# Reshaping a nanobody against toluene-4-monooxygenase system protein D

An isoleucine set among helical glutamates marks this site on bacterial toluene-4-monooxygenase system protein D, offering a hydrophobic foothold on an acidic surface. The binder is a nanobody of 113 residues.

Target sequence: MTLHAKYSGQNDPNEALHNNNVGPVVRAGDVAHAVVEAAEIDNPDKEIIVDDKLAYVRVMAEDELILKRETLEECLGRPFRMQDLEVNLSSFAGQIEMDSDRVRFYFKHHI

Starting nanobody: QVQLQESGGGLVQAGGSLRLSCAASGNIYSLRVMGWYRQAPGKEREFVAAISRTGYAKYADSVKGRFTISRDNAKNTVYLQMNSLKPEDTAVYYCASASGRYWGQGTQVTVSS

Every structure here, and every gain or loss, is a computed estimate rather than a measurement. Residues are numbered sequentially along each chain, not by an antibody scheme.

At the start, the binder's CDR1 lies along a target helix, with R32 against H33 and E37, and V33 against E37, E40 and I41. In CDR2, R53 forms a salt bridge with target E37, T54 hydrogen-bonds to the backbone of target E74, and Y56 rests on target I41, T71 and E74. Framework F47 meets target P44, and A98 in CDR3 meets target E40. Each candidate is built from the working design, the best so far, and compared with it. All substitutions are in the binder.

Candidate 1. The complex between the target and the S52M variant is predicted to be much weaker than the starting one. The small CDR2 serine only grazes target E37, I41 and C75. With methionine there, no reliable binding pose emerges, which suggests that a lightly touching residue need not have room to grow.

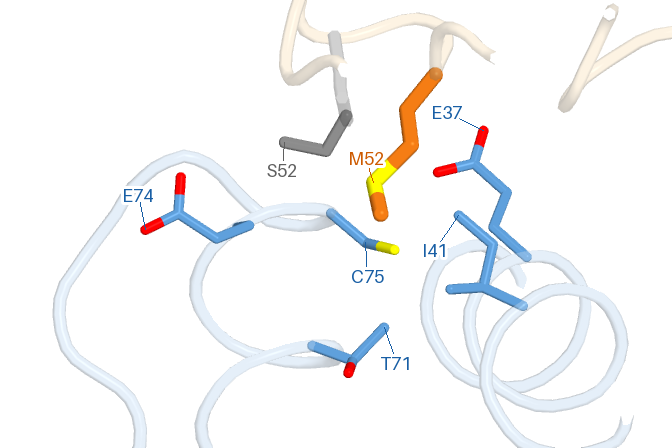
S52M near target E37, I41 and C75, with the old side chain in gray, the new one in orange and the target's residues in blue. In every panel, a dashed line is a polar contact in that particular model; only those that persist from model to model count as bonds in the text.

Candidate 2. The prediction flags S52R as probably far looser than the working design. Arginine might seem a natural partner for target E37, but the variant has no dependable placement. As with methionine, a long side chain replaces a very short one, so size is a plausible cause. S52 stays.

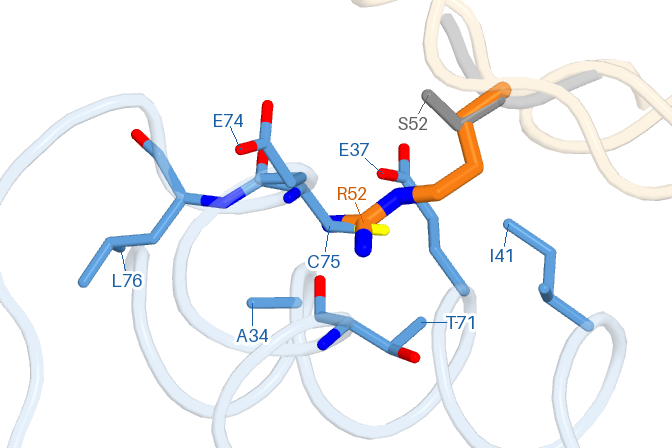
S52R overlaid on the earlier design's pose, near target E37, I41, E74 and C75.

Candidate 3. For T54M with S99G, the computed binding call is a loss. Methionine lacks the hydroxyl of T54, the residue that hydrogen-bonds to the target's E74 backbone. Glycine removes a CDR3 side chain from a position that brushes target E40, E47 and I48. The pose becomes uncertain, and the two effects cannot be separated.

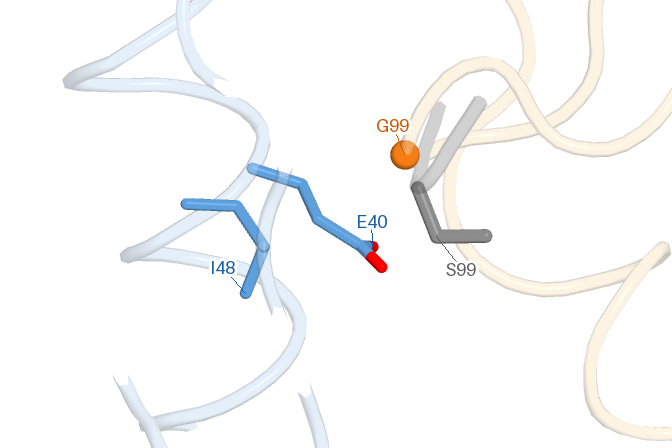
S99G beside target E40 and I48.

Candidate 4. The S99Y variant is predicted to bind more weakly than the working design. A large aromatic ring replaces a serine that lightly touches target E40, E47 and I48. No trustworthy pose results, so there are no new contacts to explain the decline.

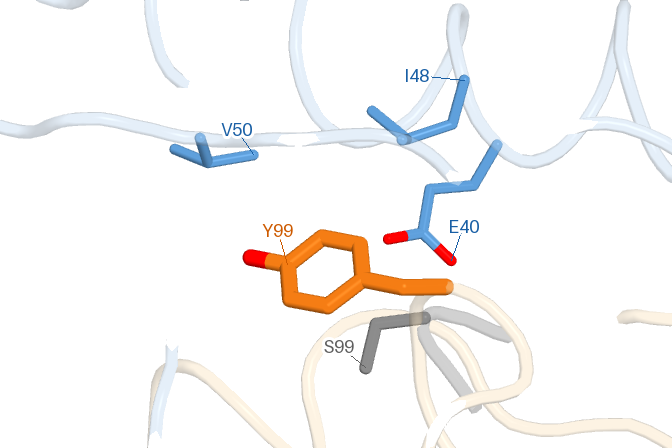
S99Y with target E40, I48 and V50.

Candidate 5. Following T54N and Y56H, the binder is expected to hold the target far more weakly. Asparagine keeps position 54 polar, while histidine puts a smaller, more polar ring where tyrosine covers target I41, T71 and E74. The model cannot place this variant with confidence. Poorer cover for the isoleucine is one possible cause, but a paired change convicts neither substitution.

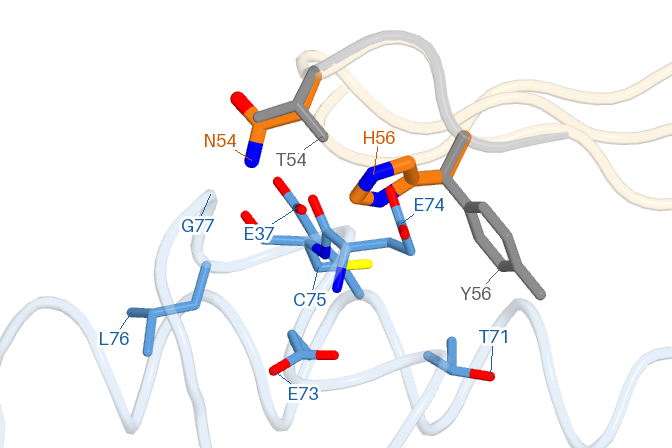
Y56H and T54N superimposed on the earlier design's pose, near target T71, E74 and C75.

Candidate 6. With T54I and Y56I, the modelled complex is less tight than that of the working design. Isoleucine offers no side-chain hydrogen bond to the target's E74 backbone at position 54, and no flat ring at position 56. The binding arrangement is unresolved. Hydrophobic character alone seems insufficient for this pair of positions.

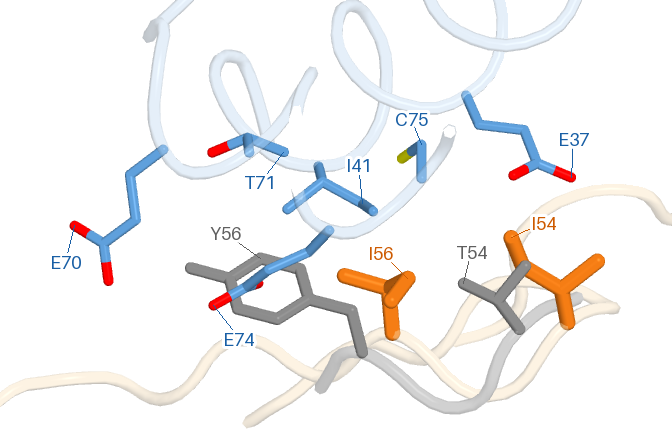
Y56I and T54I near target I41, T71, E74 and C75.

Candidate 7. The prediction flags T54A with S99A as probably looser. Both positions lose a hydroxyl, one beside target E74 and the other near target E40, E47 and I48, and no convincing pose appears. Every nonpolar replacement of T54 has now fared worse, though always alongside another substitution.

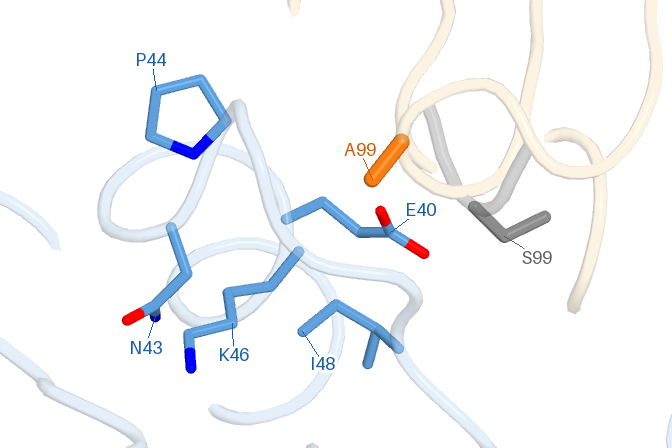
S99A with target E40, P44 and I48.

Candidate 8. The predicted call for Y56M is a loss. Methionine is hydrophobic but flexible, and it lacks the broad face that tyrosine lays against target I41, T71 and E74. The pose is again in doubt. This single substitution suggests that the ring's shape matters. The starting nanobody remains the working design.

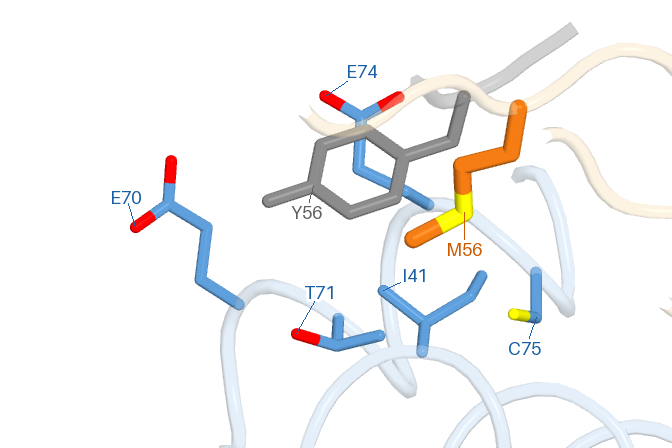
Y56M near target I41, T71 and E74.

Candidate 9. The R53S variant is predicted to bind more tightly than the working design. The salt bridge to target E37 disappears, but serine hydrogen-bonds to that glutamate and gains a backbone hydrogen bond with it too. Binder R32 meanwhile leaves target H33 and forms a salt bridge with target E40. The shorter residue may let CDR2 sit closer to the helix, a fit worth more than an exposed charge pair. R53S is carried forward.

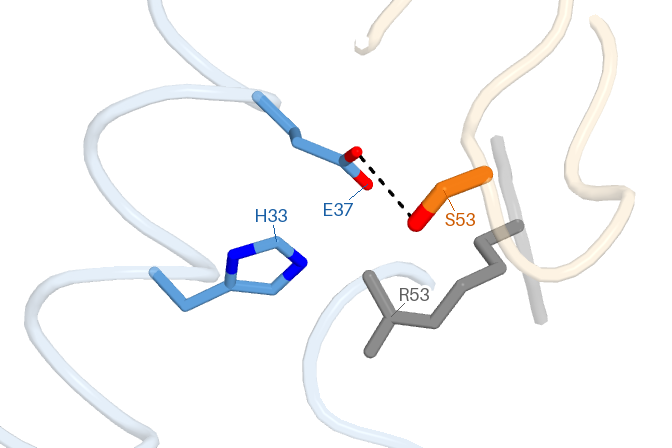
R53S with target H33 and E37.

Candidate 10. Following T54N and Y56F, predicted binding is much stronger. In the working design, T54 now only skims target E74 and C75, whereas asparagine hydrogen-bonds to the backbone of both. Its amide suits the exposed carbonyls at a helix end. Phenylalanine keeps tyrosine's contacts with target I41, T71 and E74, so the hydroxyl appears dispensable. Binder R32 trades its salt bridge with target E40 for packing against E37, and binder S99 settles against E40.

Both substitutions are kept, and neither can take sole credit. T54N also appeared in candidate 5, with histidine at 56 and arginine at 53, so its setting evidently matters.

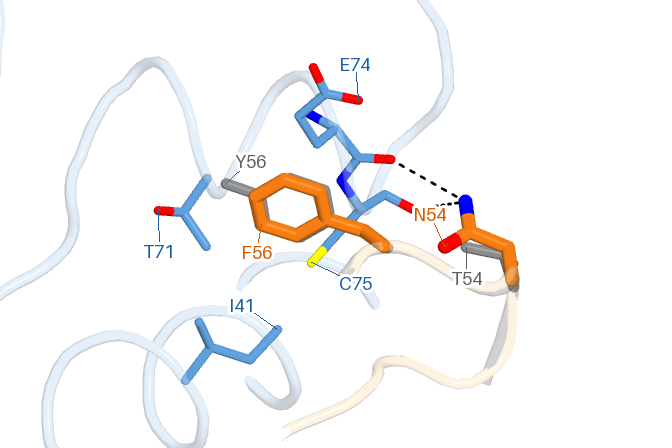
Y56F and T54N with target I41, T71, E74 and C75.

Candidate 11. The F56P complex is predicted to be far less stable than that of the new working design. Proline removes the aromatic face from target I41, T71 and E74 and also constrains the CDR2 backbone. Either could explain why no credible pose is found.

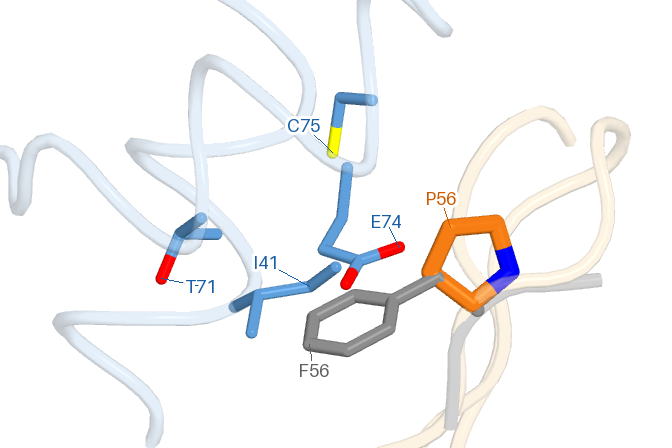
F56P laid onto the earlier design's pose, near target I41, T71 and E74.

Candidate 12. The prediction flags R32K as probably much looser. Arginine lies against target V36 and E37, while lysine lies against H33 and E37. Binder V33 loses its backbone hydrogen bond with target E40, and framework Y37 loses its packing with target P44. The charge is unchanged, so arginine's reach and flat end group may be what help seat the binder.

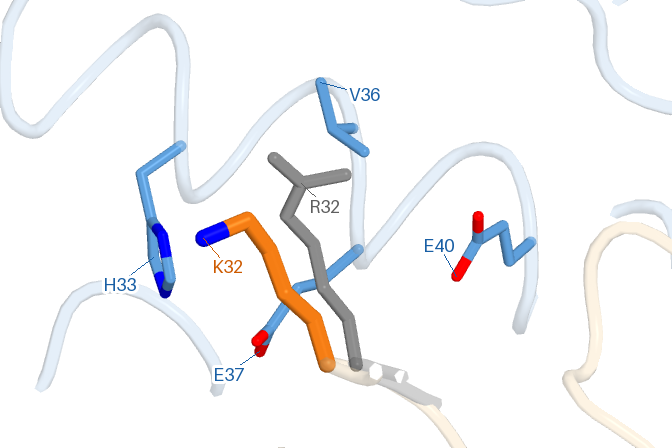
R32K with target H33, V36, E37 and E40.

Candidate 13. The computed call for S53R is a large loss. The restored arginine hardly reaches target E37, and serine's hydrogen bonds to it vanish. Binder V33 again loses its backbone bond with target E40, while binder Y37 and S99 lose their packing with target P44 and E40, respectively. This reversal supports candidate 9: close fit seems to count for more here than opposite charge.

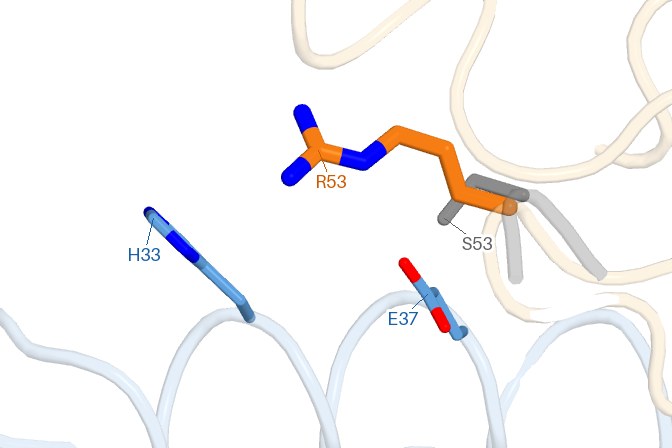
S53R beside target H33 and E37.

Candidate 14. The variant carrying V33K and S99H is predicted to bind far more weakly. Binder V33 nestles among target E37, E40 and I41, and S99 now leans on target E40 and I48. Both replacements are larger, and the pose can no longer be trusted. The nearby glutamates do not rescue the added positive charge, although either substitution could be responsible.

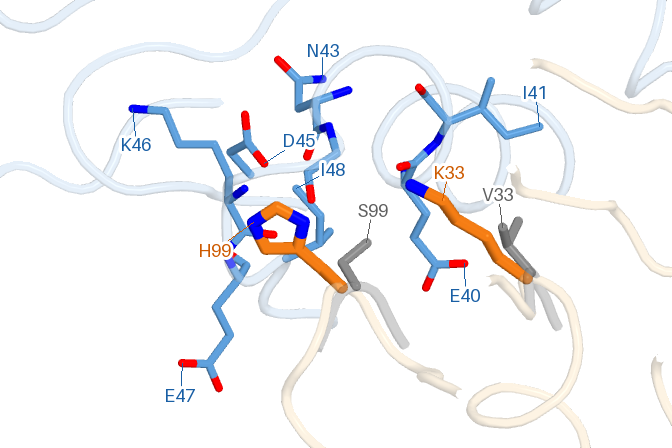
S99H and V33K overlaid on the earlier design's pose, near target E40, I41 and I48.

Candidate 15. Following V33Y, the binder is expected to grip much less strongly, and no clear pose emerges. Valine fits against target E37, E40 and I41 closely enough to allow a backbone hydrogen bond with E40. A tyrosine ring is probably too bulky for that approach.

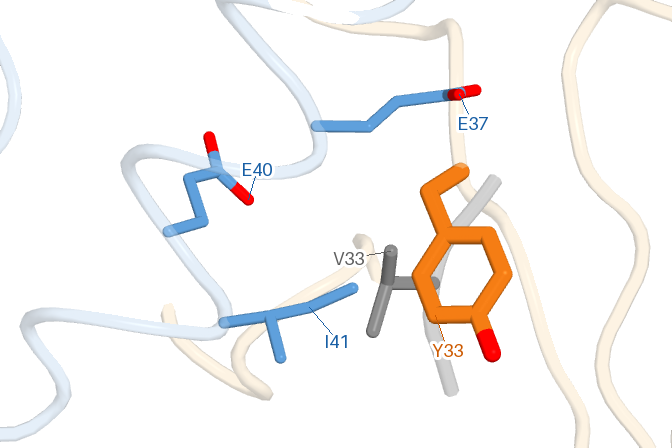
V33Y with target E37, E40 and I41.

Candidate 16. The V33E complex is modelled as far weaker, with no settled placement. It would bring a negative charge beside target E37 and E40 and take a nonpolar partner from I41. Repulsion may contribute, but the lysine and tyrosine variants also declined, so the common inference is a need for something compact and nonpolar. V33 stays.

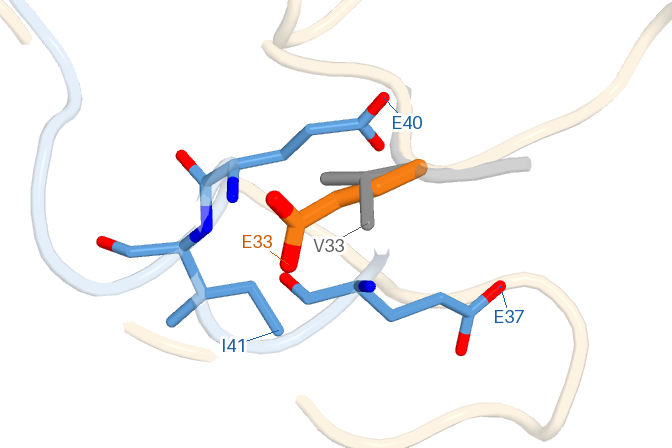
V33E superimposed on the earlier design's pose, near target E37, E40 and I41.

Candidate 17. The prediction flags S52M with A98M as probably far looser. Both methionines find contacts, M52 with target E37, I41 and C75, and M98 with target P44 where alanine only brushed E40. However, the pose shifts. Binder R101 picks up target E47 and the K46 backbone, while binder R32 loses its packing with E37, V33 its backbone bond with E40, and F56 its contact with I41. The added bulk seems to buy new contacts by displacing central ones.

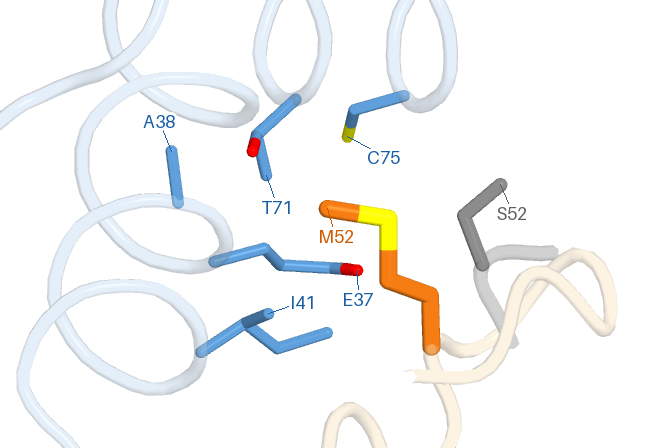
S52M with target E37, I41 and C75.

Candidate 18. For F56S, the predicted call is a large loss. Serine is too small to cover target I41, T71 and E74, and the model finds no firm pose. Together with the methionine and proline results, this points to a need for a broad aromatic ring.

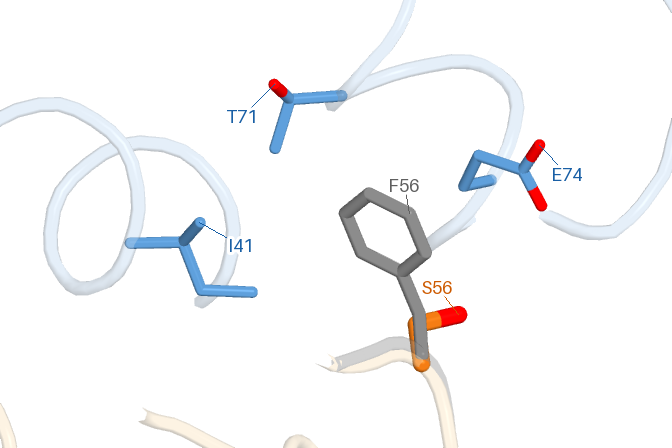
F56S laid onto the earlier design's pose, near target I41, T71 and E74.

Candidate 19. The variant carrying A98G and G100K is predicted to bind much more tightly. G100 has no steady target contact, but lysine hydrogen-bonds to the backbone of target E40 and N43 and lies against P44. Its amino group suits backbone carbonyls, and its carbon chain suits the proline ring. G98 touches target E40 and I48 only lightly, and binder S99 gives up its packing with E40. Glycine may give the loop room to present the lysine, but neither substitution is tested alone. Both are kept.

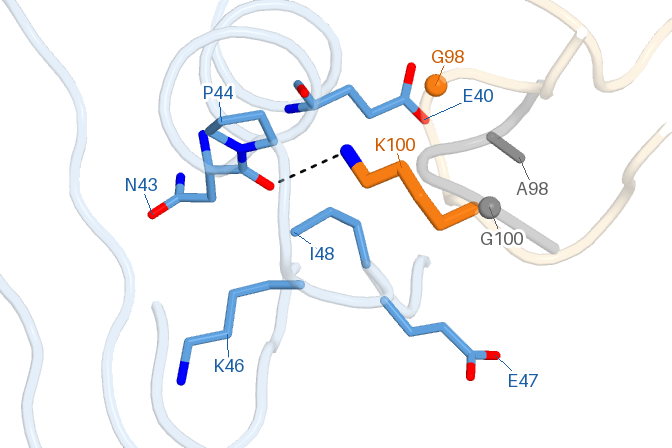
G100K and A98G with target E40, N43, P44 and I48.

The best design overall carries R53S, T54N, Y56F, A98G and G100K. It is predicted to bind far better than the starting nanobody, with a confidently modelled interface.

Final nanobody: QVQLQESGGGLVQAGGSLRLSCAASGNIYSLRVMGWYRQAPGKEREFVAAISSNGFAKYADSVKGRFTISRDNAKNTVYLQMNSLKPEDTAVYYCASGSKRYWGQGTQVTVSS

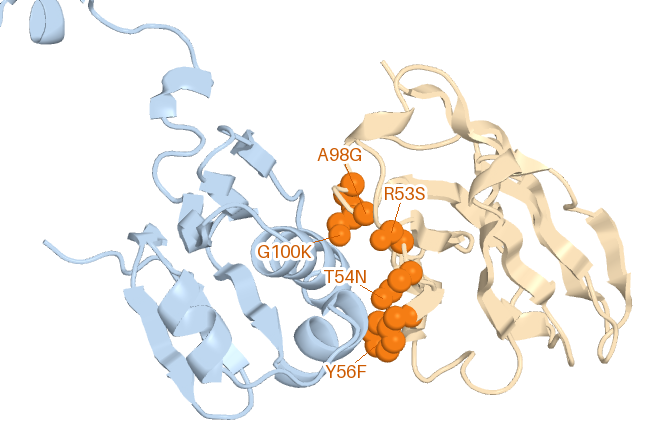
The whole final complex, with the target in pale blue, the binder in pale orange and side chains that differ from the start as orange spheres.

What does this target want from a binder? Around target I41, the predictions favor a compact nonpolar residue at binder position 33 and an aromatic ring at 56, with arginine at 32 lying along target V36 and E37. In CDR2 they favor short polar side chains: serine retained at 52, serine at 53 to hydrogen-bond with target H33 and E37, and asparagine at 54, alongside F56, to reach the backbone of target E74 and C75.

On the target's loop side, they favor glycine at binder position 98 paired with lysine at 100. In that arrangement, binder S99 makes a backbone-to-backbone hydrogen bond with target I48, binder R101 forms a salt bridge with target E47, and framework Y37 and F47 rest against target P44.

The predictions disfavor bulk at binder positions 33, 52, 53 and 99, loss of the ring at 56, and lysine in place of R32. They also caution against adding positive charge simply because the surface is acidic. The favored designs combine close packing with well-placed hydrogen bonds, often to the target's backbone.